Engineer: The target is an HPt domain-containing protein from Sulfurimonas: MLNKVEIDDTISKEDNIASILELAKSVCDNVFRDKETSFRIPYIYDYSIPANELGLDKKLIIQLIEDYISQIFKTYNMFHDSLENISKTIGSEKELKKLELKNLAHKNLGVARNLRIEDAQVLLTDLMNKHDDLEHLKRCIEALMACAFKLNPSYAYDVLKLKKVKDSL
The starting design is a 76-residue minibinder: SDDDEDLSNMTNREMVAILNDEAKVFQKVSKALKKEIKELKKAGGGDGDDSPEVRFLKRILRPLQEKMREKLDLVV

Structure prediction before any mutation:
Amino acid sequence: MLNKVEIDDTISKEDNIASILELAKSVCDNVFRDKETSFRIPYIYDYSIPANELGLDKKLIIQLIEDYISQIFKTYNMFHDSLENISKTIGSEKELKKLELKNLAHKNLGVARNLRIEDAQVLLTDLMNKHDDLEHLKRCIEALMACAFKLNPSYAYDVLKLKKVKDSL
Amino acid sequence: SDDDEDLSNMTNREMVAILNDEAKVFQKVSKALKKEIKELKKAGGGDGDDSPEVRFLKRILRPLQEKMREKLDLVV
């Protein structure tokens, strides 16, 4: 979804960001359409909530969210590789591959919980637990990237451009 | 380079901004080298071992790719 978007060099950075943000909203709406959640759809992250609950400066929360966005974009390929490894493994070794996915998702869930990123927490919980529905998990990975983009679209766009360069190497 | 050491001491926002500028230069150079390699392979029939000209260009391209990868690993 977002990872496959071609950046249009003929239009402004802001227009590219707006186009990608619209896609990100659609990806998120589609994955949450059938879920019961404790938050409203569409989810809107409020930086003041973690700032108040953690007793931290909002500027530090913004920086931590940027670090989180980078971490999710870095982890995107690892999640998909993990699903592929589960898909192609048979027998008892398959359970070891599922444990690897669970551990990767748990690491990211801890960060999302600390930052109070509620939509990401739902997606990461599914990645930890719903290993029998790999197509759903693929949709969760795409939505996780889309949710991260929504947190700070200008920063996420710059990270996405760098990810595309890295993937092309 | 001194820029590489400075990257490790920056925030992700600062690194991402610098690396986007560096990536633009890298993409321009990498694209030109890949185009020349493709044209040389096409002229040589496109199969078998790489010609000396292709091997030379790959020896320029691969270190550039590896350095870019190492920098990008810091943020993505």
Where does it sit?

Analyst: Mostly against two helical stretches of the target. Binder V16, L19, N20, A23, F26, L72 and V76 cover a largely nonpolar strip running through target Y155, V159, L162, V165 and L169. Polar links flank it: binder N12 to target D67, R13 to E66, and D73 to K74 and K166. Every structure and binding outcome here is computed, with no experiment behind it.

Engineer: The starting design is the first template, and mutations always name binder residues. If we make N12->R, K34->H and V76->H, do we lose affinity?

Analyst: Yes, predicted affinity falls sharply, and no reliable complex emerges. N12 had hydrogen-bonded to target D67, while K34 only grazed S168. V76 had nestled among target V159, L162, K163 and K166, where a polar ring may fit badly.

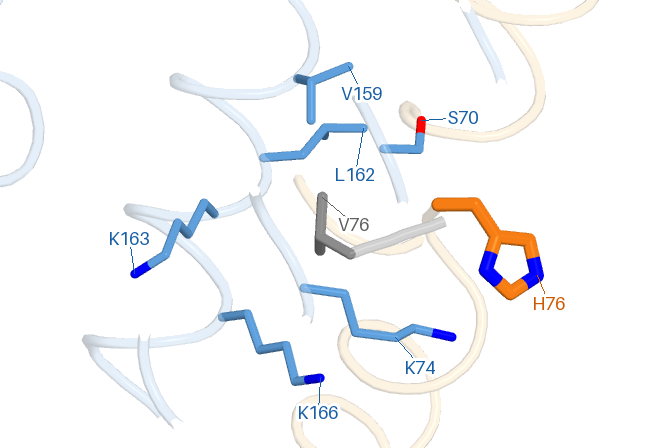
V76->H laid onto the template's pose near target V159, L162, K163 and K166, with the old side chain gray, the new one orange and the target's residues blue. Dashes in these pictures mark polar contacts in a single prediction; some don't hold up in repeat predictions, and the text doesn't count them.

Engineer: Claim: R13->I, L19->K and V76->Y make a better binder than the template. Agree?

Analyst: Disagree; it is predicted to bind far worse, with no trustworthy placement. Isoleucine cannot keep R13's salt bridge to target E66, lysine brings charge where L19 met target L162, and tyrosine is much bulkier than V76. Any of these could be responsible.

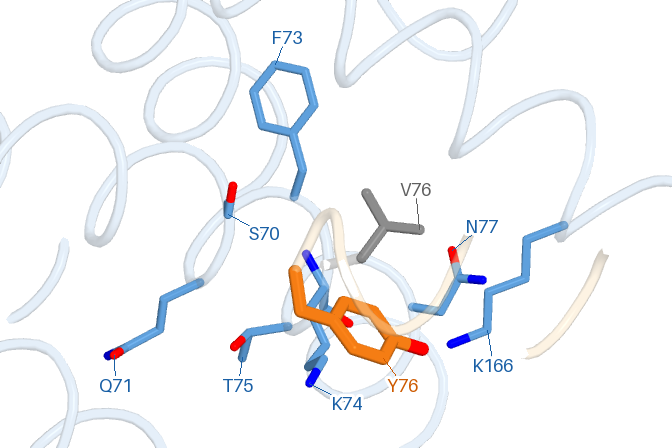
V76->Y overlaid on the template's pose, near target S70, K74 and K166.

Engineer: Do Q27->R, L72->Y and L74->E weaken or strengthen the grip?

Analyst: They weaken the modelled grip greatly, leaving the binding mode uncertain. Q27 had touched target V165, and binder L74 only brushed target K74. L72 lay against target L162, V165 and K166, a surface that may suit a compact hydrocarbon better than a phenol ring.

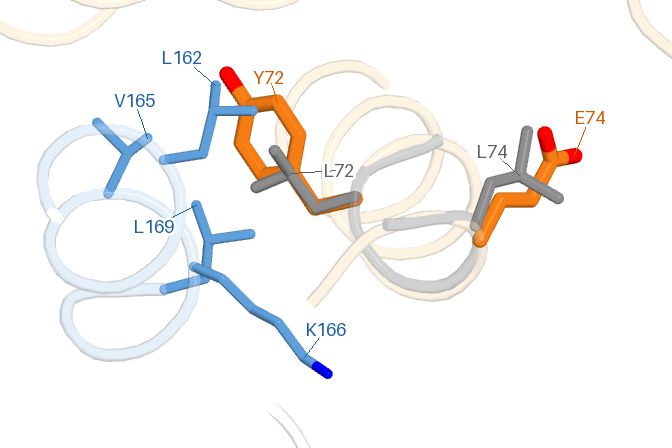
L72->Y and L74->E with target L162, V165, K166 and L169.

Engineer: Should E14->Q, A32->P and L64->M go into affinity maturation?

Analyst: Yes; they boost predicted binding, and this variant becomes the template. None of these positions steadily touches the target, before or after. Binder K34 does gain a hydrogen bond to the backbone of target S168. Proline can bend a helix and might reposition K34, but this step cannot single out a cause.

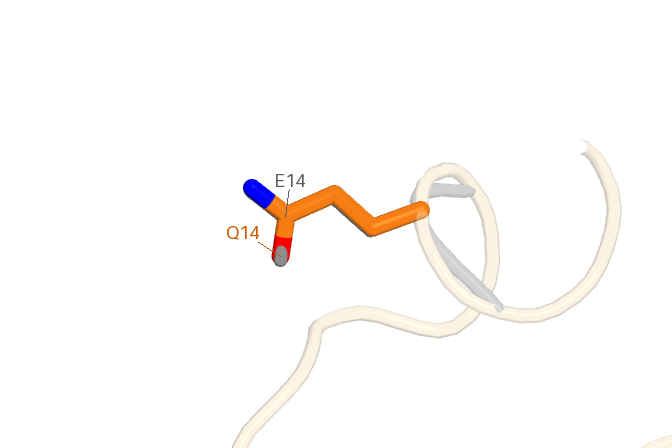
E14->Q, with no target residue close enough to draw.

Engineer: Do M15->K, A17->V and E36->R compromise recognition?

Analyst: No, predicted recognition is about the same, and the template stays. All three positions remain off the interface. Binder V16 loses touch with target V159, apparently at little cost.

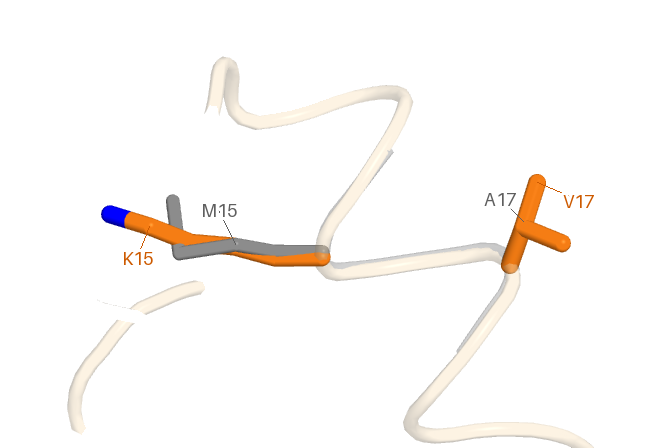
M15->K and A17->V, with no target residue near enough to show.

Engineer: If we make R13->Q, L72->I and D73->S, does affinity drop?

Analyst: No, predicted affinity is roughly kept, though the template is not replaced. I72 covers the same target residues as leucine. Q13 and S73 trade salt bridges for hydrogen bonds to target E66 and K166, and the backbone bond to target K74 goes. Binder N12 gains contacts with target E66 and Y155, perhaps offsetting some lost packing at binder V16, Q27 and V76.

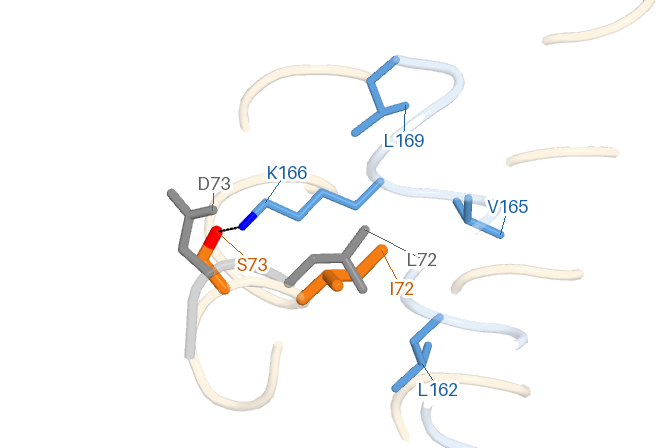
L72->I and D73->S beside target L162, V165, K166 and L169.

Engineer: Claim: N20->F, L72->W and V76->E beat the template. Agree?

Analyst: Disagree; expected binding is far worse, without a dependable complex. Phenylalanine cannot make N20's side-chain hydrogen bond to the backbone of target D158. Tryptophan may crowd L72's place, and glutamate brings charge to where V76 met target V159 and L162.

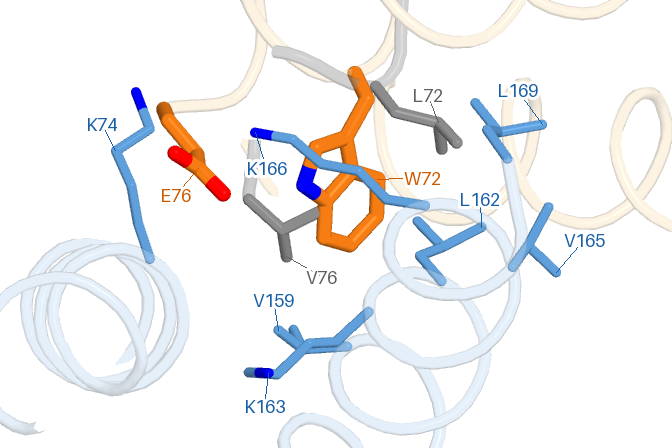
V76->E and L72->W on the template's pose, near target V159, L162, V165 and K166.

Engineer: What do V16->I, A23->E and R69->N do to the grip?

Analyst: They weaken it greatly in the prediction. I16 keeps valine's partners, and N69 keeps target L169 while adding a hydrogen bond to K166. E23 reaches target L162 as well as V165, putting a carboxylate against nonpolar side chains, which may be costly. Elsewhere binder M68 gains target L169, but K34 loses S168, Q27 loses V165 and V76 loses L162.

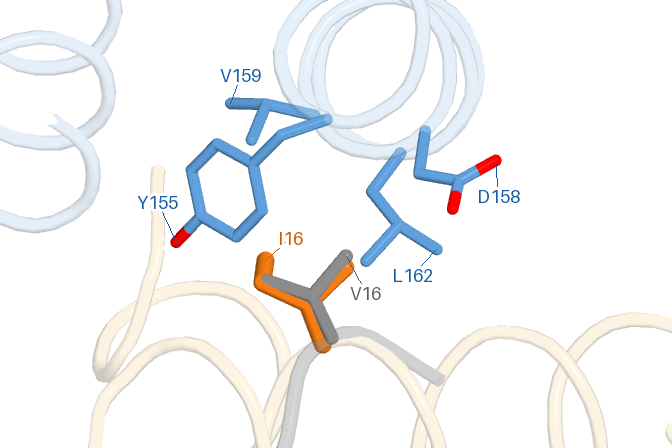
V16->I against target Y155, D158, V159 and L162.

Engineer: Should Q65->I, L72->Q and V76->W be carried forward?

Analyst: No; they badly undermine predicted binding, and no credible arrangement is found. Q65 had rested on target L169. Glutamine makes position 72 polar and tryptophan greatly enlarges position 76, so both may disturb the packing around target L162.

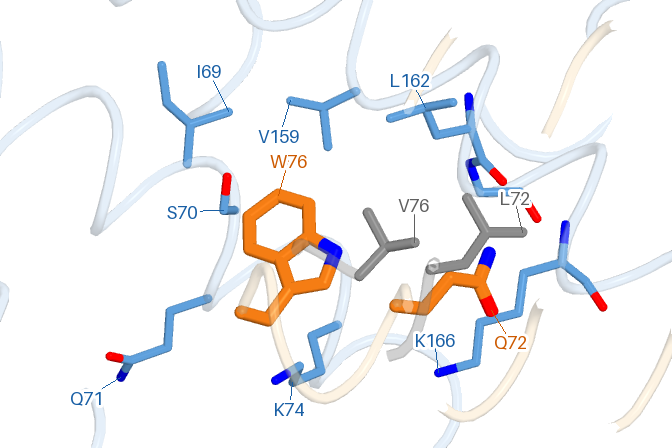
V76->W and L72->Q superposed on the template's pose, near target V159, L162, K163 and K166.

Engineer: Do F26->L, K34->E and L72->Y compromise recognition?

Analyst: Yes, predicted recognition suffers heavily. L26 loses phenylalanine's hold on target V165 and L169, and E34 loses the bond to S168. Y72 retains leucine's partners, so the ring can be accommodated here. Binder R13 and M68 gain some packing, but binder K24 comes close to target K161, where like charges could repel.

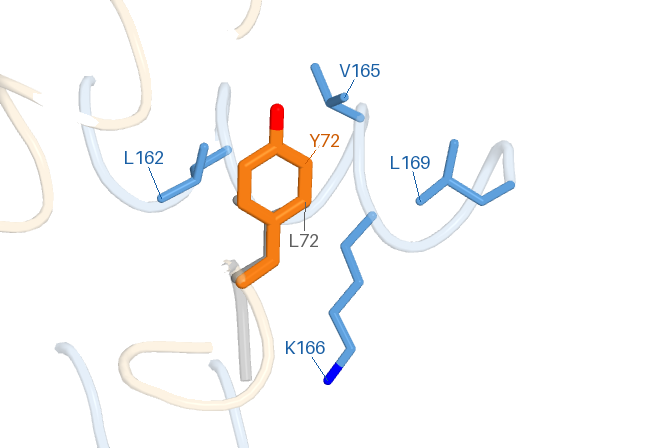
L72->Y with target L162, V165, K166 and L169.

Engineer: With R13->Y, Q27->Y and L74->V, do we lose affinity?

Analyst: Yes, computed affinity falls steeply. Y13 lies against target E66 and Y155 and hydrogen-bonds to N152, but gives up the salt bridge. Y27 still meets target V165, and V74 has no steady contact. Binder N12 gains contacts and V16 loses target V159, just as in the neutral R13->Q step, so the contacts do not clearly explain this drop.

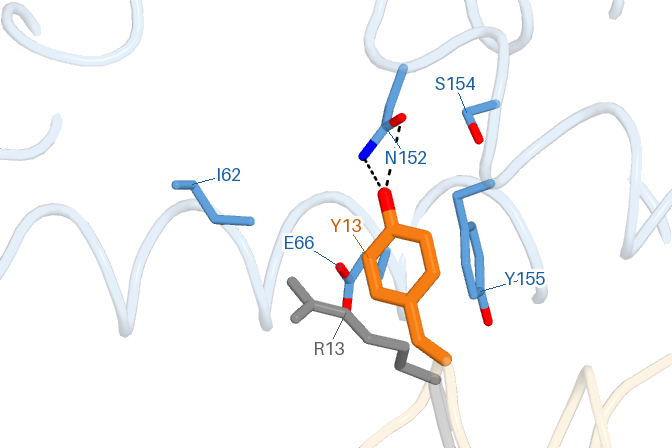
R13->Y among target E66, N152 and Y155.

Engineer: Claim: K34->P, D73->E and L74->M improve on the template. Agree?

Analyst: Disagree; the variant is predicted to bind worse. E73 keeps both the salt bridge to target K166 and the backbone bond to target K74, while M74 makes no steady contact. P34 loses the bond to target S168 and may distort its helix, making it a plausible cause.

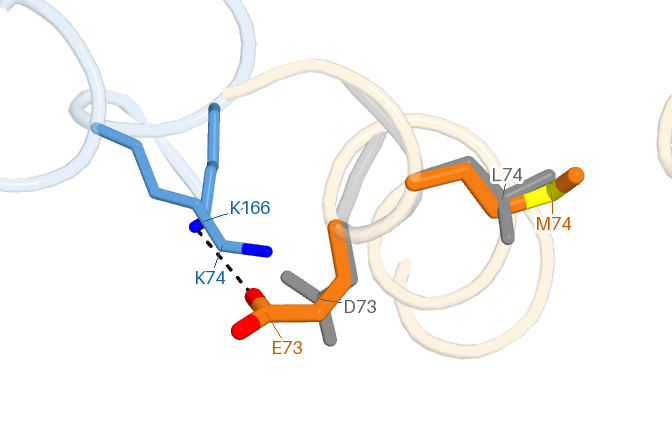
D73->E and L74->M near target K74 and K166.

Engineer: Do V16->I, L19->W and Q65->R tighten or loosen the grip?

Analyst: They loosen the predicted grip a great deal. I16 keeps its partners and W19 still meets target L162, though the added bulk may fit less well. R65 now only skims target L169, and binder K34 loses its bond to S168.

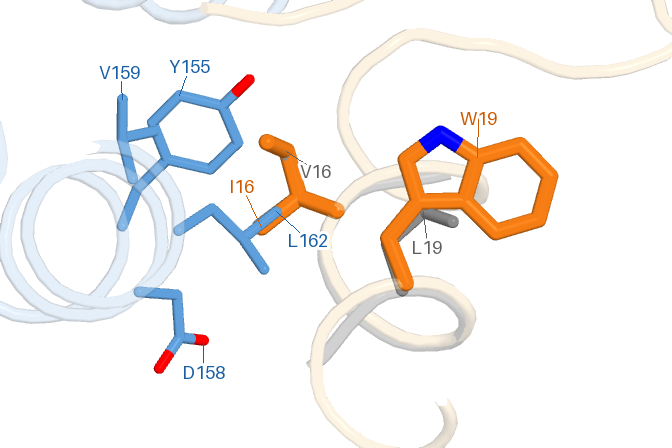
V16->I and L19->W against target Y155, D158, V159 and L162.

Engineer: Should S30->A, E39->A and F56->A go into affinity maturation?

Analyst: Yes; modelled binding improves, and this becomes the template. None of these positions has a steady target contact before or after, so contacts do not explain the gain. Alanine favors helices and might help the binder hold its shape.

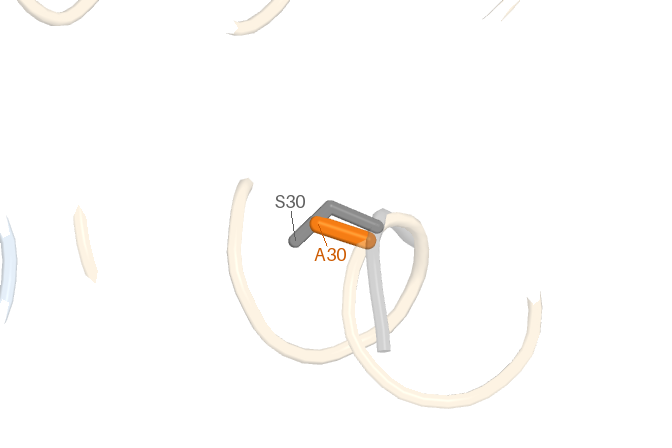
S30->A, with no target residue within drawing range.

Engineer: Do R13->E, A23->M and D73->P compromise recognition?

Analyst: Yes, severely in the prediction, which yields no convincing complex. E13 would face target E66 with the same charge. Methionine needs more room than A23 beside target V165, and proline removes D73's salt bridge to K166 while constraining the backbone.

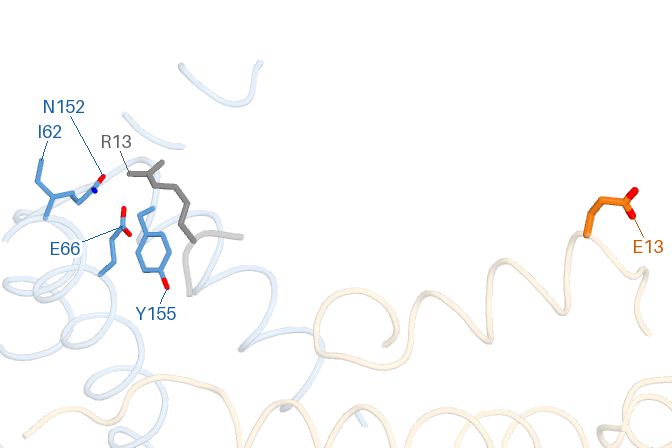
R13->E placed on the template's pose, near target I62, E66, N152 and Y155.

Engineer: If we make R13->M, A23->Y and L72->N, do we lose affinity?

Analyst: Yes, expected affinity drops sharply, and the binder's position is unresolved. Methionine lacks a good polar group for target E66, tyrosine may crowd target V165, and asparagine offers L162 less nonpolar surface than leucine did.

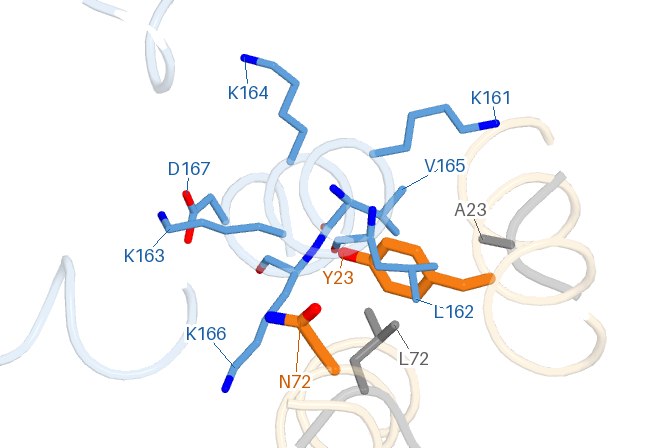
L72->N and A23->Y on the template's pose, near target L162, V165 and K166.

Engineer: Claim: L72->Q, D73->S and L74->F give a better binder. Agree?

Analyst: Disagree; predicted binding is far worse, with no reliable docking. D73->S was tolerated earlier alongside isoleucine at 72, and binder L74 only grazes the target. That points toward glutamine spoiling the packing on target L162 and V165, though it is not isolated.

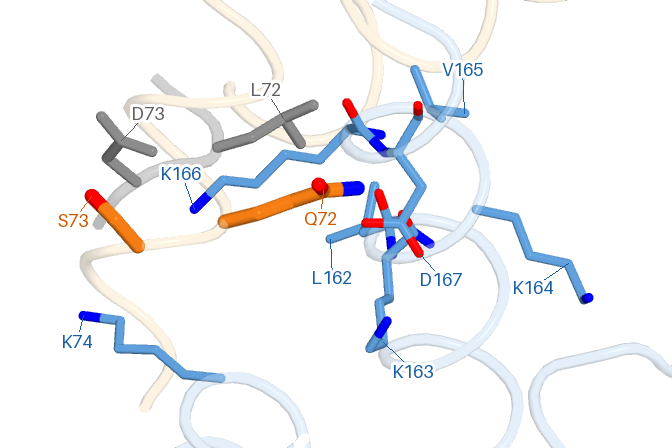
L72->Q and D73->S near target K74, L162, V165 and K166.

Engineer: Which design comes out best overall?

Analyst: The one carrying E14->Q, S30->A, A32->P, E39->A, F56->A and L64->M. Its interface is confidently modelled, and it is predicted to bind better than the start: SDDDEDLSNMTNRQMVAILNDEAKVFQKVAKPLKKEIKALKKAGGGDGDDSPEVRALKRILRPMQEKMREKLDLVV

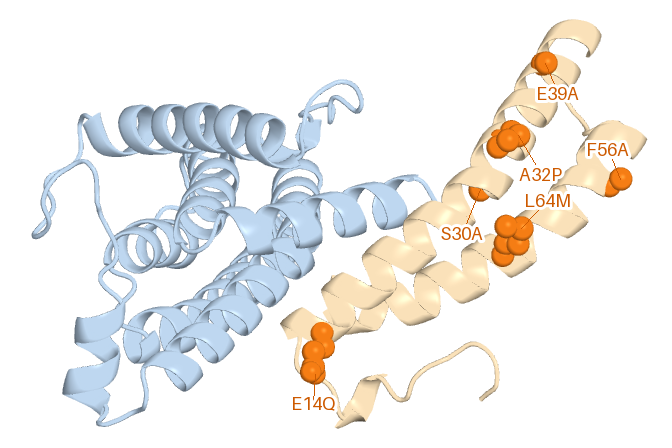
The whole final complex, target pale blue and binder pale orange, with side chains that differ from the start as orange spheres.

Engineer: So what does this target want from a binder?

Analyst: The predictions favor a snug, mostly nonpolar face over target L162, V165 and L169. That means valine at binder 16 and 76, leucine at 19, alanine at 23, phenylalanine at 26, and leucine or isoleucine at 72, with Q65, M68 and R69 around target L169.

At the edges they favor polar partners: N12 for target D67, arginine or glutamine at 13 for E66, aspartate or possibly serine at 73 for K166, and N20 and K34 for the backbone of D158 and S168.

They argue against enlarging 16, 19, 23 or 76, putting charge on the nonpolar strip, or using aromatic or polar residues at 72. Since mutations always came in groups, these are patterns rather than single-residue effects. Both predicted gains came from keeping the contact residues and changing positions off the interface.